Student: The target is the small subunit of exodeoxyribonuclease 7 from Colwellia psychrerythraea: MAKKKLENLSFEESLNELDTIVQSLEQGELSLEESMTLFERGLNLSQLSQVKLQAAEQKVQILLDKNGTAKLTDFDSSAGES

The starting design is a nanobody: DVQLQESGGGLVQAGGSLRLSCAASGSTDNIILMGWWRQAPGKEREFVARIVLGEVTTLADSVKGRFTISIDSAENTLALQMNRLKPEDTAVYYCFAQGLGSYWGQGTQVTVSS

The two are predicted to dock like this:
């Protein structure tokens, strides 16, 4: 109903809302003002989702470093995104 | 899932006013658009009003200047204020929400007598 503030959305909630926004914009039935409002929200959601993903990837890398005492330098860096 | 429950319909004389309410419950965090559509007997369902992200409103030309759409964030409800009602406004009014899916209420009857 009332939209949730961006900082209060979970990662899944952010992706679900972004998907809904994109689908609505693709239908082409909205006014320019409505479309711009949704597009701005979508950009903010995309940025927030990327920040949350990067933070989760760093947390996983830290956990892998803690648990892989042998050959930490041998970790496949492709498991992390930057 | 989202569940929508309309209220506030009824019988009113031409020139009168009604306020429709739509309570939304369930998974409402993904709703980006809410609105009102109506269907008169023997006619297709038609757009009345919508509000996007609780911010941008659009009204059908036939109700512009007479109807106002709003959201009460504290009560999680959508409202339609209908003023200067005409017999032509007689219809079942449906609440609509667009989220992960499209959700419709059961409708509330508005009857405007001459």
């Amino acid at each position: 109903m009332a939209k949730k503030k961006l900082e209060n959305l979970s990662f899944e909630e952010s992706l679900n809302e972004l998907d809904t926004i994109v689908q609505s914009l693709e239908q082409g039935e909205l006014s320019l003002e409505e479309s711009m409002t949704l597009f701005e929200r979508g950009l903010n959601l995309s940025q927030l989702s990327q920040v949350k993903l990067q933070a989760a990837e760093q947390k996983v890398q830290i956990l892998l470093d803690k648990n892989g005492t042998a050959k930490l330098t041998d970790f496949d860096s492709s498991a992390g995104e930057s | 899932d989202v569940q929508l429950q309309e209220s506030g319909g009824g019988l009113v004389q031409a020139g009168g006013s009604l306020r429709l309410s739509c309570a939304a419950s369930g998974s409402t965090d993904n709703i980006i658009l809410m609105g009102w559509w109506r269907q008169a007997p023997g006619k297709e369902r038609e757009f009345v009003a919508r509000i996007v992200l609780g911010e941008v409103t659009t009204l059908a030309d036939s109700v512009k200047g007479r109807f106002t759409i709003s959201i009460d964030s504290a009560e999680n409800t959508l409202a339609l204020q209908m003023n200067r009602l005409k017999p032509e406004d007689t219809a079942v009014y449906y609440c609509f929400a667009q989220g992960l899916g499209s959700y419709w209420g059961q409708g509330t009857q508005v009857t405007v007598s001459s």

Numbering each chain sequentially, how does it sit?

Tutor: All structures and outcomes here come from computation, so real binding may differ. The nanobody lies across a largely helical surface. Its CDR1 residue I32 packs on target E17, T20, I21 and L38. CDR2 covers target E33, E34, T37, L38 and R41, with binder R50 forming a salt bridge to E34. CDR3 reaches target N16 and T20, and the framework meets the target's N-terminus.

Student: The best design so far is our reference, and substitutions are always in the binder. What does the opening round do, with N30→L, I31→Y and L53→D?

Tutor: N30 hydrogen-bonds to the target's E13 backbone and packs on N16, I31 grazes target M1, and L53 rests on target K3, T37, L38 and R41. The trio is predicted to be very harmful, leaving no reliable pose. A charge beside L38 may be costly, but no substitution is tested alone.

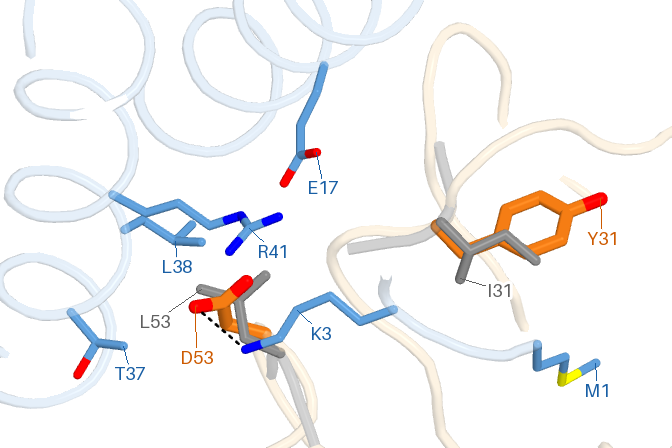
L53→D and I31→Y near target M1, K3, T37, L38 and R41, with old side chains gray, new ones orange and target residues blue. Only one of the repeated predictions is pictured each time, with dashes for its possible hydrogen bonds; the text follows the consensus of the predictions, so the two can differ.

Student: What about Q98→R in CDR3?

Tutor: Q98 only brushes target T20 and S24. The substitution is predicted to be harmless, with no gain, so the reference stays. Arginine also reaches target Q23 and Q27, and R50 picks up target L30, but R98's contacts are probably too light to matter.

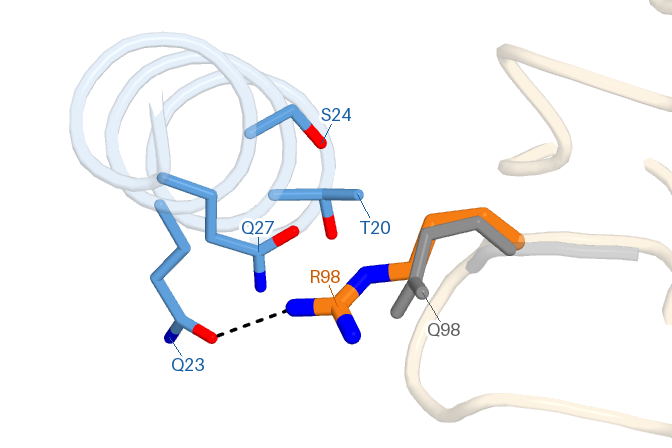
Q98→R beside target T20, Q23, S24 and Q27.

Student: And its neighbor, G99→A?

Tutor: The G99 backbone hydrogen-bonds to target T20. The predicted effect is neutral, and glycine stays. That bond survives, as it needs no side chain, while N30 loses its bond to target E13.

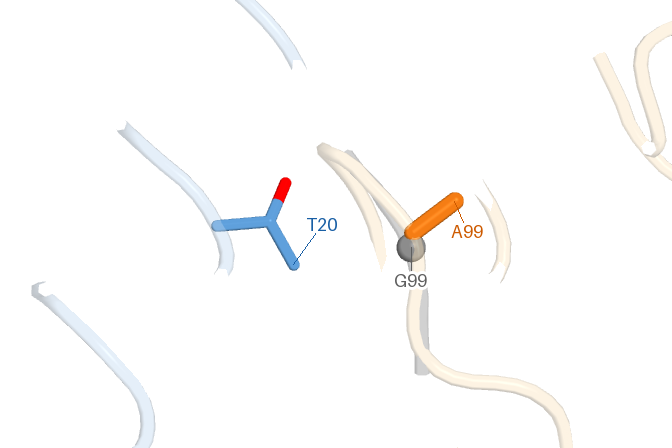
G99→A beside target T20.

Student: How does T58→I in CDR2 fare?

Tutor: T58 hydrogen-bonds to target E34. Isoleucine is predicted to weaken binding, and the pose becomes uncertain. It lacks a hydroxyl, which likely deprives the carboxylate of a partner.

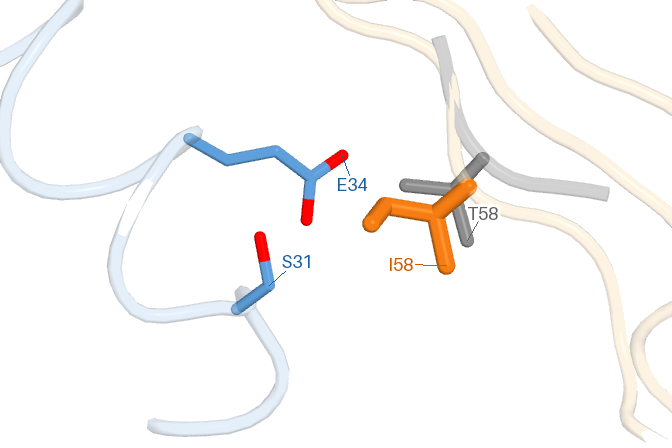
T58→I near target S31 and E34.

Student: What happens with V56→K?

Tutor: V56, also in CDR2, sits against target E33, E34 and T37. The variant is a much poorer predicted binder, with no dependable placement. Despite the acids nearby, this spot seems to suit compact packing more than a long, charged chain.

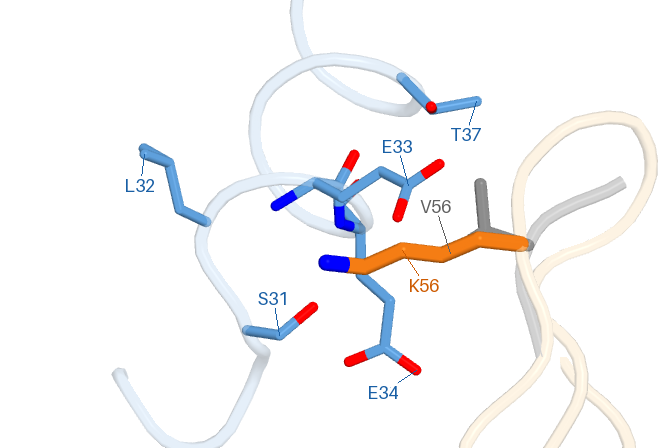
V56→K laid onto the reference pose, near target E33, E34 and T37.

Student: And D29→Y in CDR1?

Tutor: D29 forms a salt bridge with target K4 but lies near the like charge of E13. Tyrosine is predicted to be helpful and enters the reference. It packs on target E13 and N16 and hydrogen-bonds to N16. Added packing and relieved repulsion plausibly outweigh losing the salt bridge and N30's bond to E13.

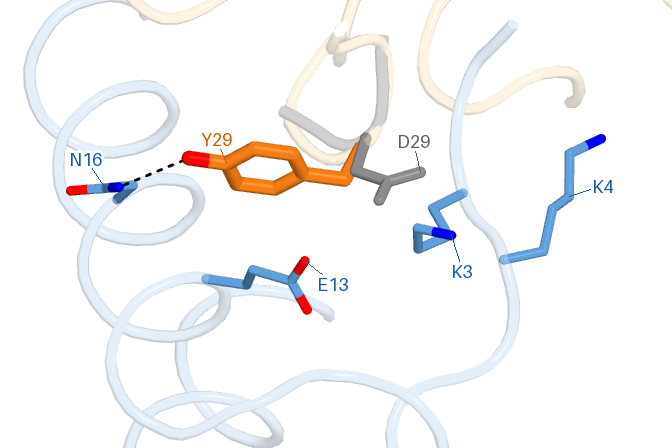
D29→Y among target K3, K4, E13 and N16.

Student: What does L53→F do?

Tutor: In this reference, L53 packs on target T37, L38 and R41. The predicted effect is strongly negative, and no convincing pose emerges. The larger ring may be hard to accommodate with the loop as it stands.

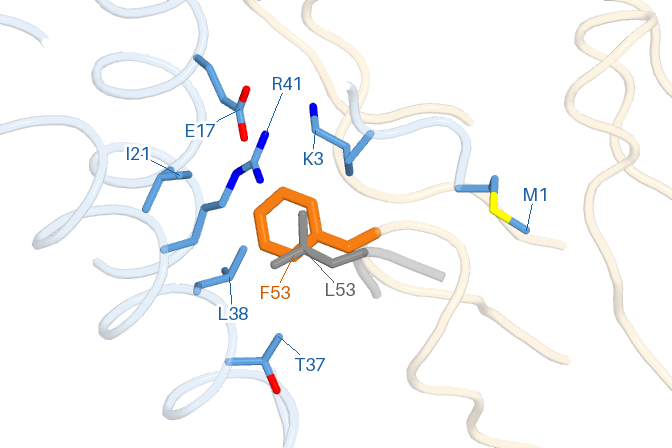
L53→F near target T37, L38 and R41.

Student: How about L100→Q in CDR3?

Tutor: L100 leans on target N16. Glutamine is predicted to strengthen binding and is carried forward. It only skims target N16 and T20, so contacts don't explain the gain, though an amide may suit this polar edge.

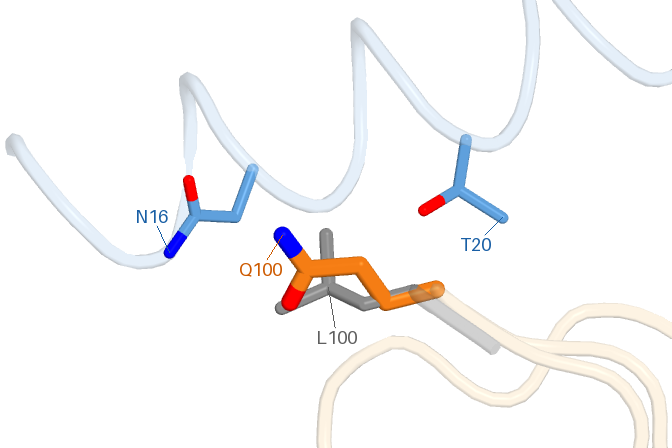
L100→Q beside target N16 and T20.

Student: And Q98→R on this reference?

Tutor: Q98 now just grazes target S24. Predicted binding is essentially unchanged, so glutamine remains. Arginine brushes target Q23, S24 and Q27 without forming a firm contact.

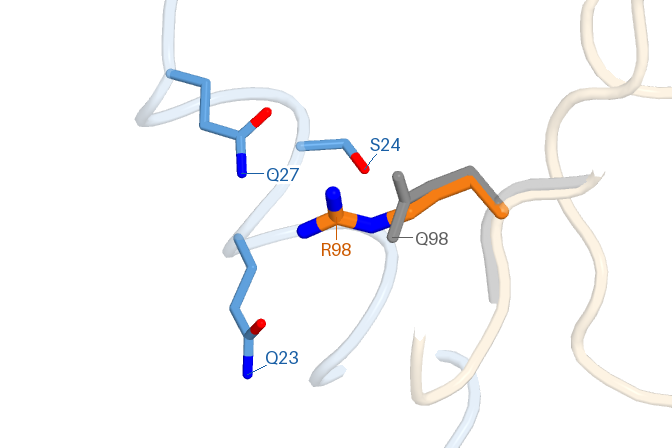
Q98→R beside target Q23, S24 and Q27.

Student: The next round combines R50→L, E55→D and T58→I in CDR2. What follows?

Tutor: R50 and T58 hold target E34 by a salt bridge and a hydrogen bond, while E55 pairs with target K3. The combination is predicted to weaken binding greatly, and the pose is unresolved. Stripping both polar partners from E34 is a likely cause, though the shorter acid at 55 could contribute.

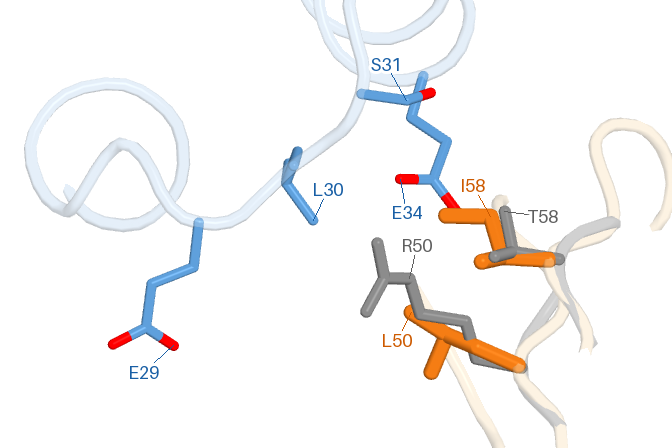
R50→L and T58→I laid onto the reference pose, near target E29, L30, S31 and E34.

Student: What about L53→F with Q100 in place?

Tutor: L53 still lies on target T37, L38 and R41. This is again a far poorer predicted binder, without a trustworthy pose. The CDR3 change apparently does nothing to accommodate the ring.

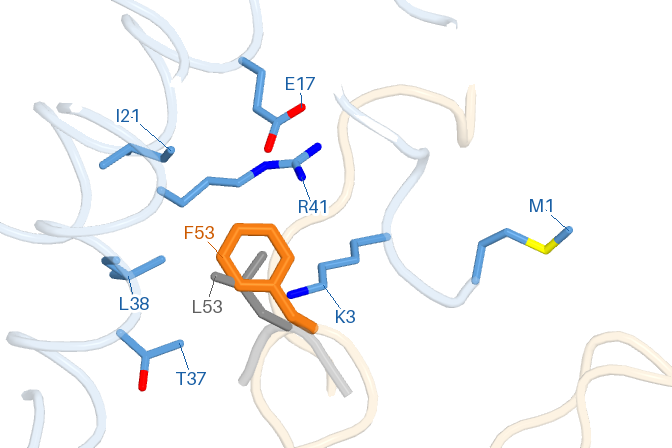
L53→F near target T37, L38 and R41.

Student: And G99→A in this background?

Tutor: G99 now makes only slight contact with target T20. This time the predicted effect is positive, and alanine joins the reference. Its contact is equally slight, which explains little. Alanine may restrict the loop in a way that helps once Y29 and Q100 are present.

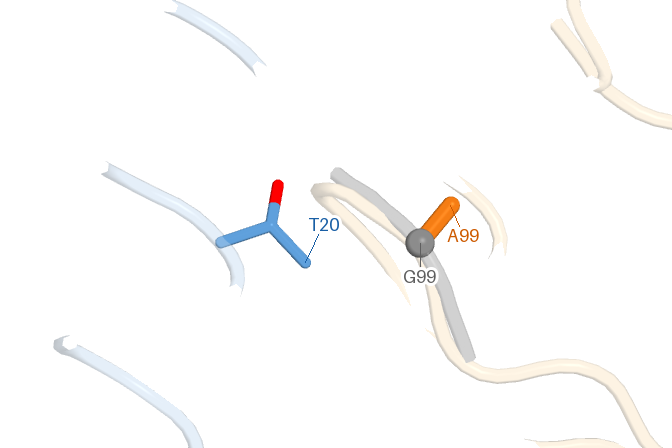
G99→A beside target T20.

Student: How does I32→L fare?

Tutor: I32 nestles against target T20, I21 and L38. Leucine is predicted to be very harmful. It keeps those contacts and adds target E17, and R50 gains a hydrogen bond to the target's E29 backbone, but Y29 stops packing on target N16. The contacts hardly account for so large a drop; perhaps isoleucine's branching sets the shape of CDR1.

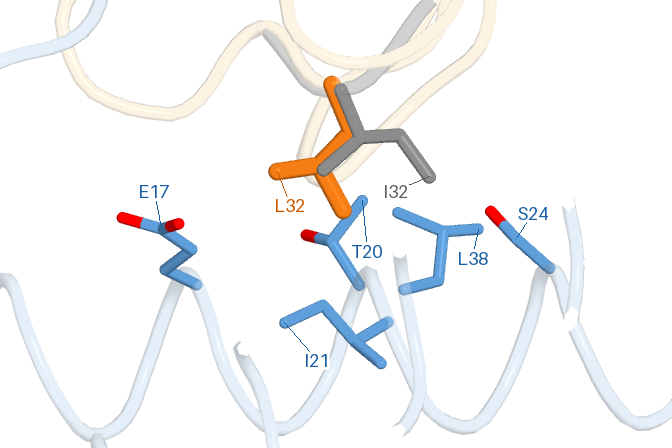
I32→L among target E17, T20, I21 and L38.

Student: What about L53→F, G54→D and Q98→R together?

Tutor: L53 packs on target T37, L38 and R41, G54 grazes target M1, and Q98 has no lasting contact. The set is predicted to strengthen binding, and all three enter the reference. F53 keeps leucine's contacts, adds target K3 and forms a backbone-to-backbone hydrogen bond with M1. D54 packs on target A2, and R98 hydrogen-bonds to target Q23. R50 and A99 also gain hydrogen bonds, to the target's E29 backbone and T20. The ring's fit seems to depend on context, but neither companion, nor the earlier A99, can be singled out.

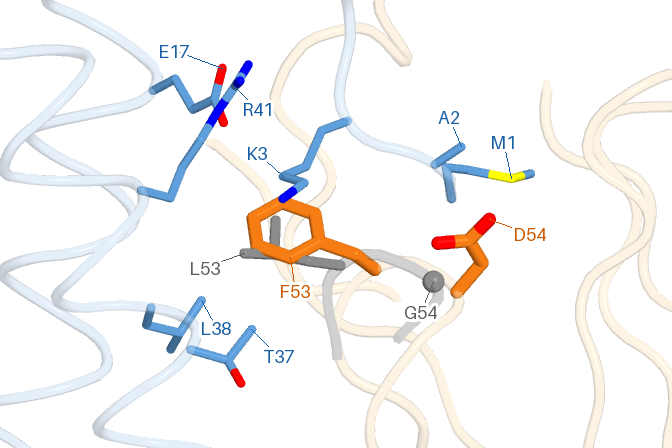
L53→F and G54→D near target M1, A2, K3, T37, L38 and R41.

Student: What does D54→M do?

Tutor: D54 rests on target A2. The predicted effect is sharply negative, with no settled pose. Aspartate may suit the positively charged N-terminal stretch, or help shape the CDR2 turn, in a way methionine cannot.

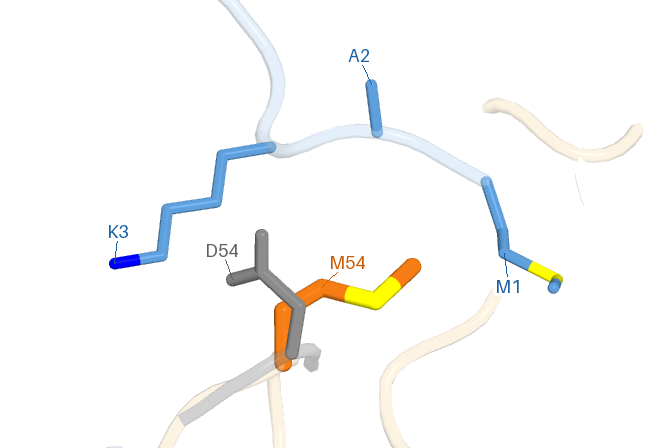
D54→M beside target M1, A2 and K3.

Student: And N30→R?

Tutor: N30 now packs on target E17. Arginine gives a poorer predicted binder. It forms no salt bridge with E17 and merely brushes target N16, so it may be too long to settle here.

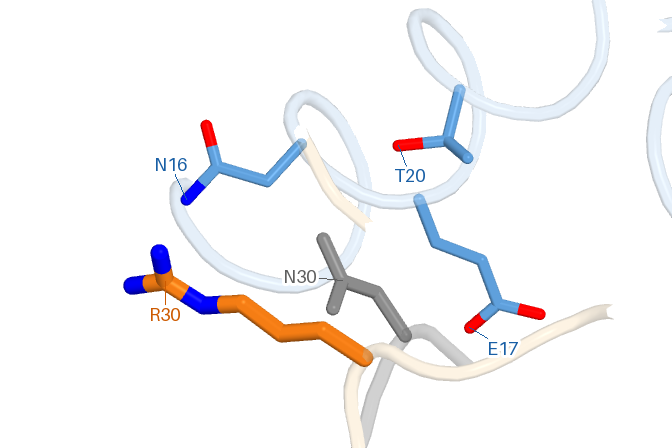
N30→R near target N16, E17 and T20.

Student: How do N30→I, V52→G and E55→D fare as a group?

Tutor: N30 meets target E17, V52 packs on target E34, T37 and L38, and E55 pairs with target K3. Together the substitutions are predicted to be severely harmful, and no clear pose remains. Glycine probably leaves a gap in the central packing, but the blame cannot be apportioned.

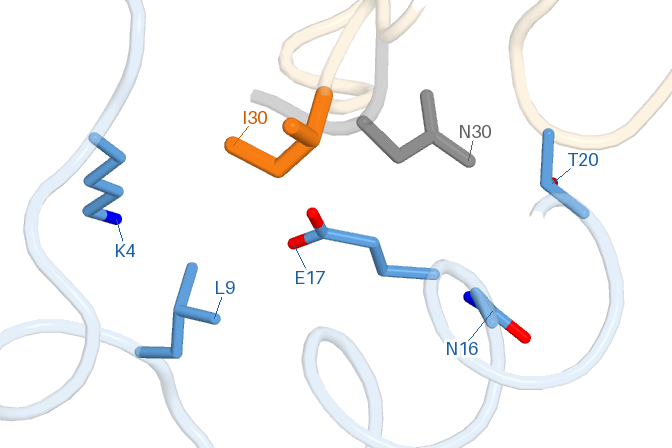
N30→I near target K4, L9, N16, E17 and T20.

Student: What about D54→L?

Tutor: D54 still contacts target A2. Leucine is predicted to weaken binding drastically, leaving the placement uncertain. As with methionine, a bulky nonpolar side chain seems ill suited here.

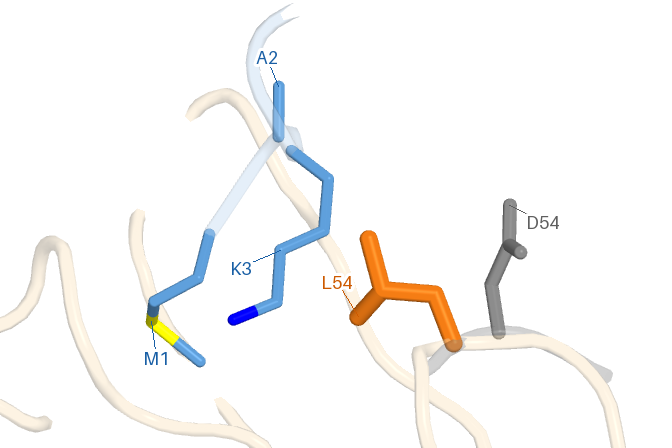
D54→L beside target M1, A2 and K3.

Student: Which design is best overall?

Tutor: The one carrying D29→Y, L53→F, G54→D, Q98→R, G99→A and L100→Q. It is a far better predicted binder than the start, with a confidently modelled interface: DVQLQESGGGLVQAGGSLRLSCAASGSTYNIILMGWWRQAPGKEREFVARIVFDEVTTLADSVKGRFTISIDSAENTLALQMNRLKPEDTAVYYCFARAQGSYWGQGTQVTVSS

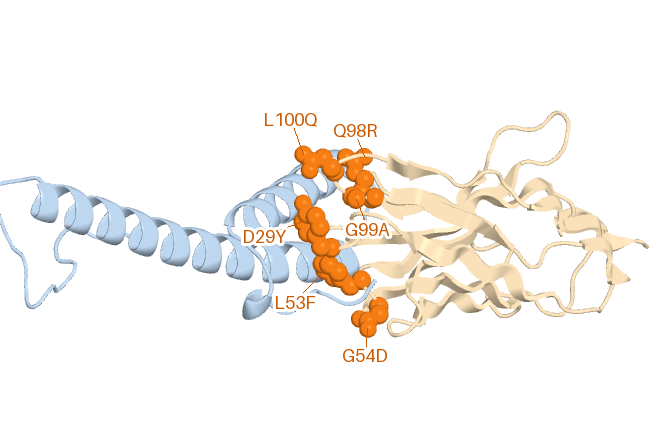
The final complex, with the target pale blue, the binder pale orange and side chains that differ from the start as orange spheres.

Student: So what does this target want from a binder?

Tutor: The predictions favor closely fitted nonpolar side chains over target I21, T37 and L38: isoleucine at binder position 32, valines at 52 and 56, and leucine at 53, or phenylalanine in the company of D54, R98 and A99. They favor keeping R50 and T58 as polar partners for target E34, and D54 and E55 beside the target's N-terminus, although R50, V52 and E55 are only changed in groups. Along target E13 to Q23, they favor tyrosine at 29, asparagine at 30, and alanine and glutamine at 99 and 100.

They argue against leucine at 32, bulky nonpolar residues at 54, losing the hydroxyl at 58, and long cations at 30 or 56, even with target acids close by.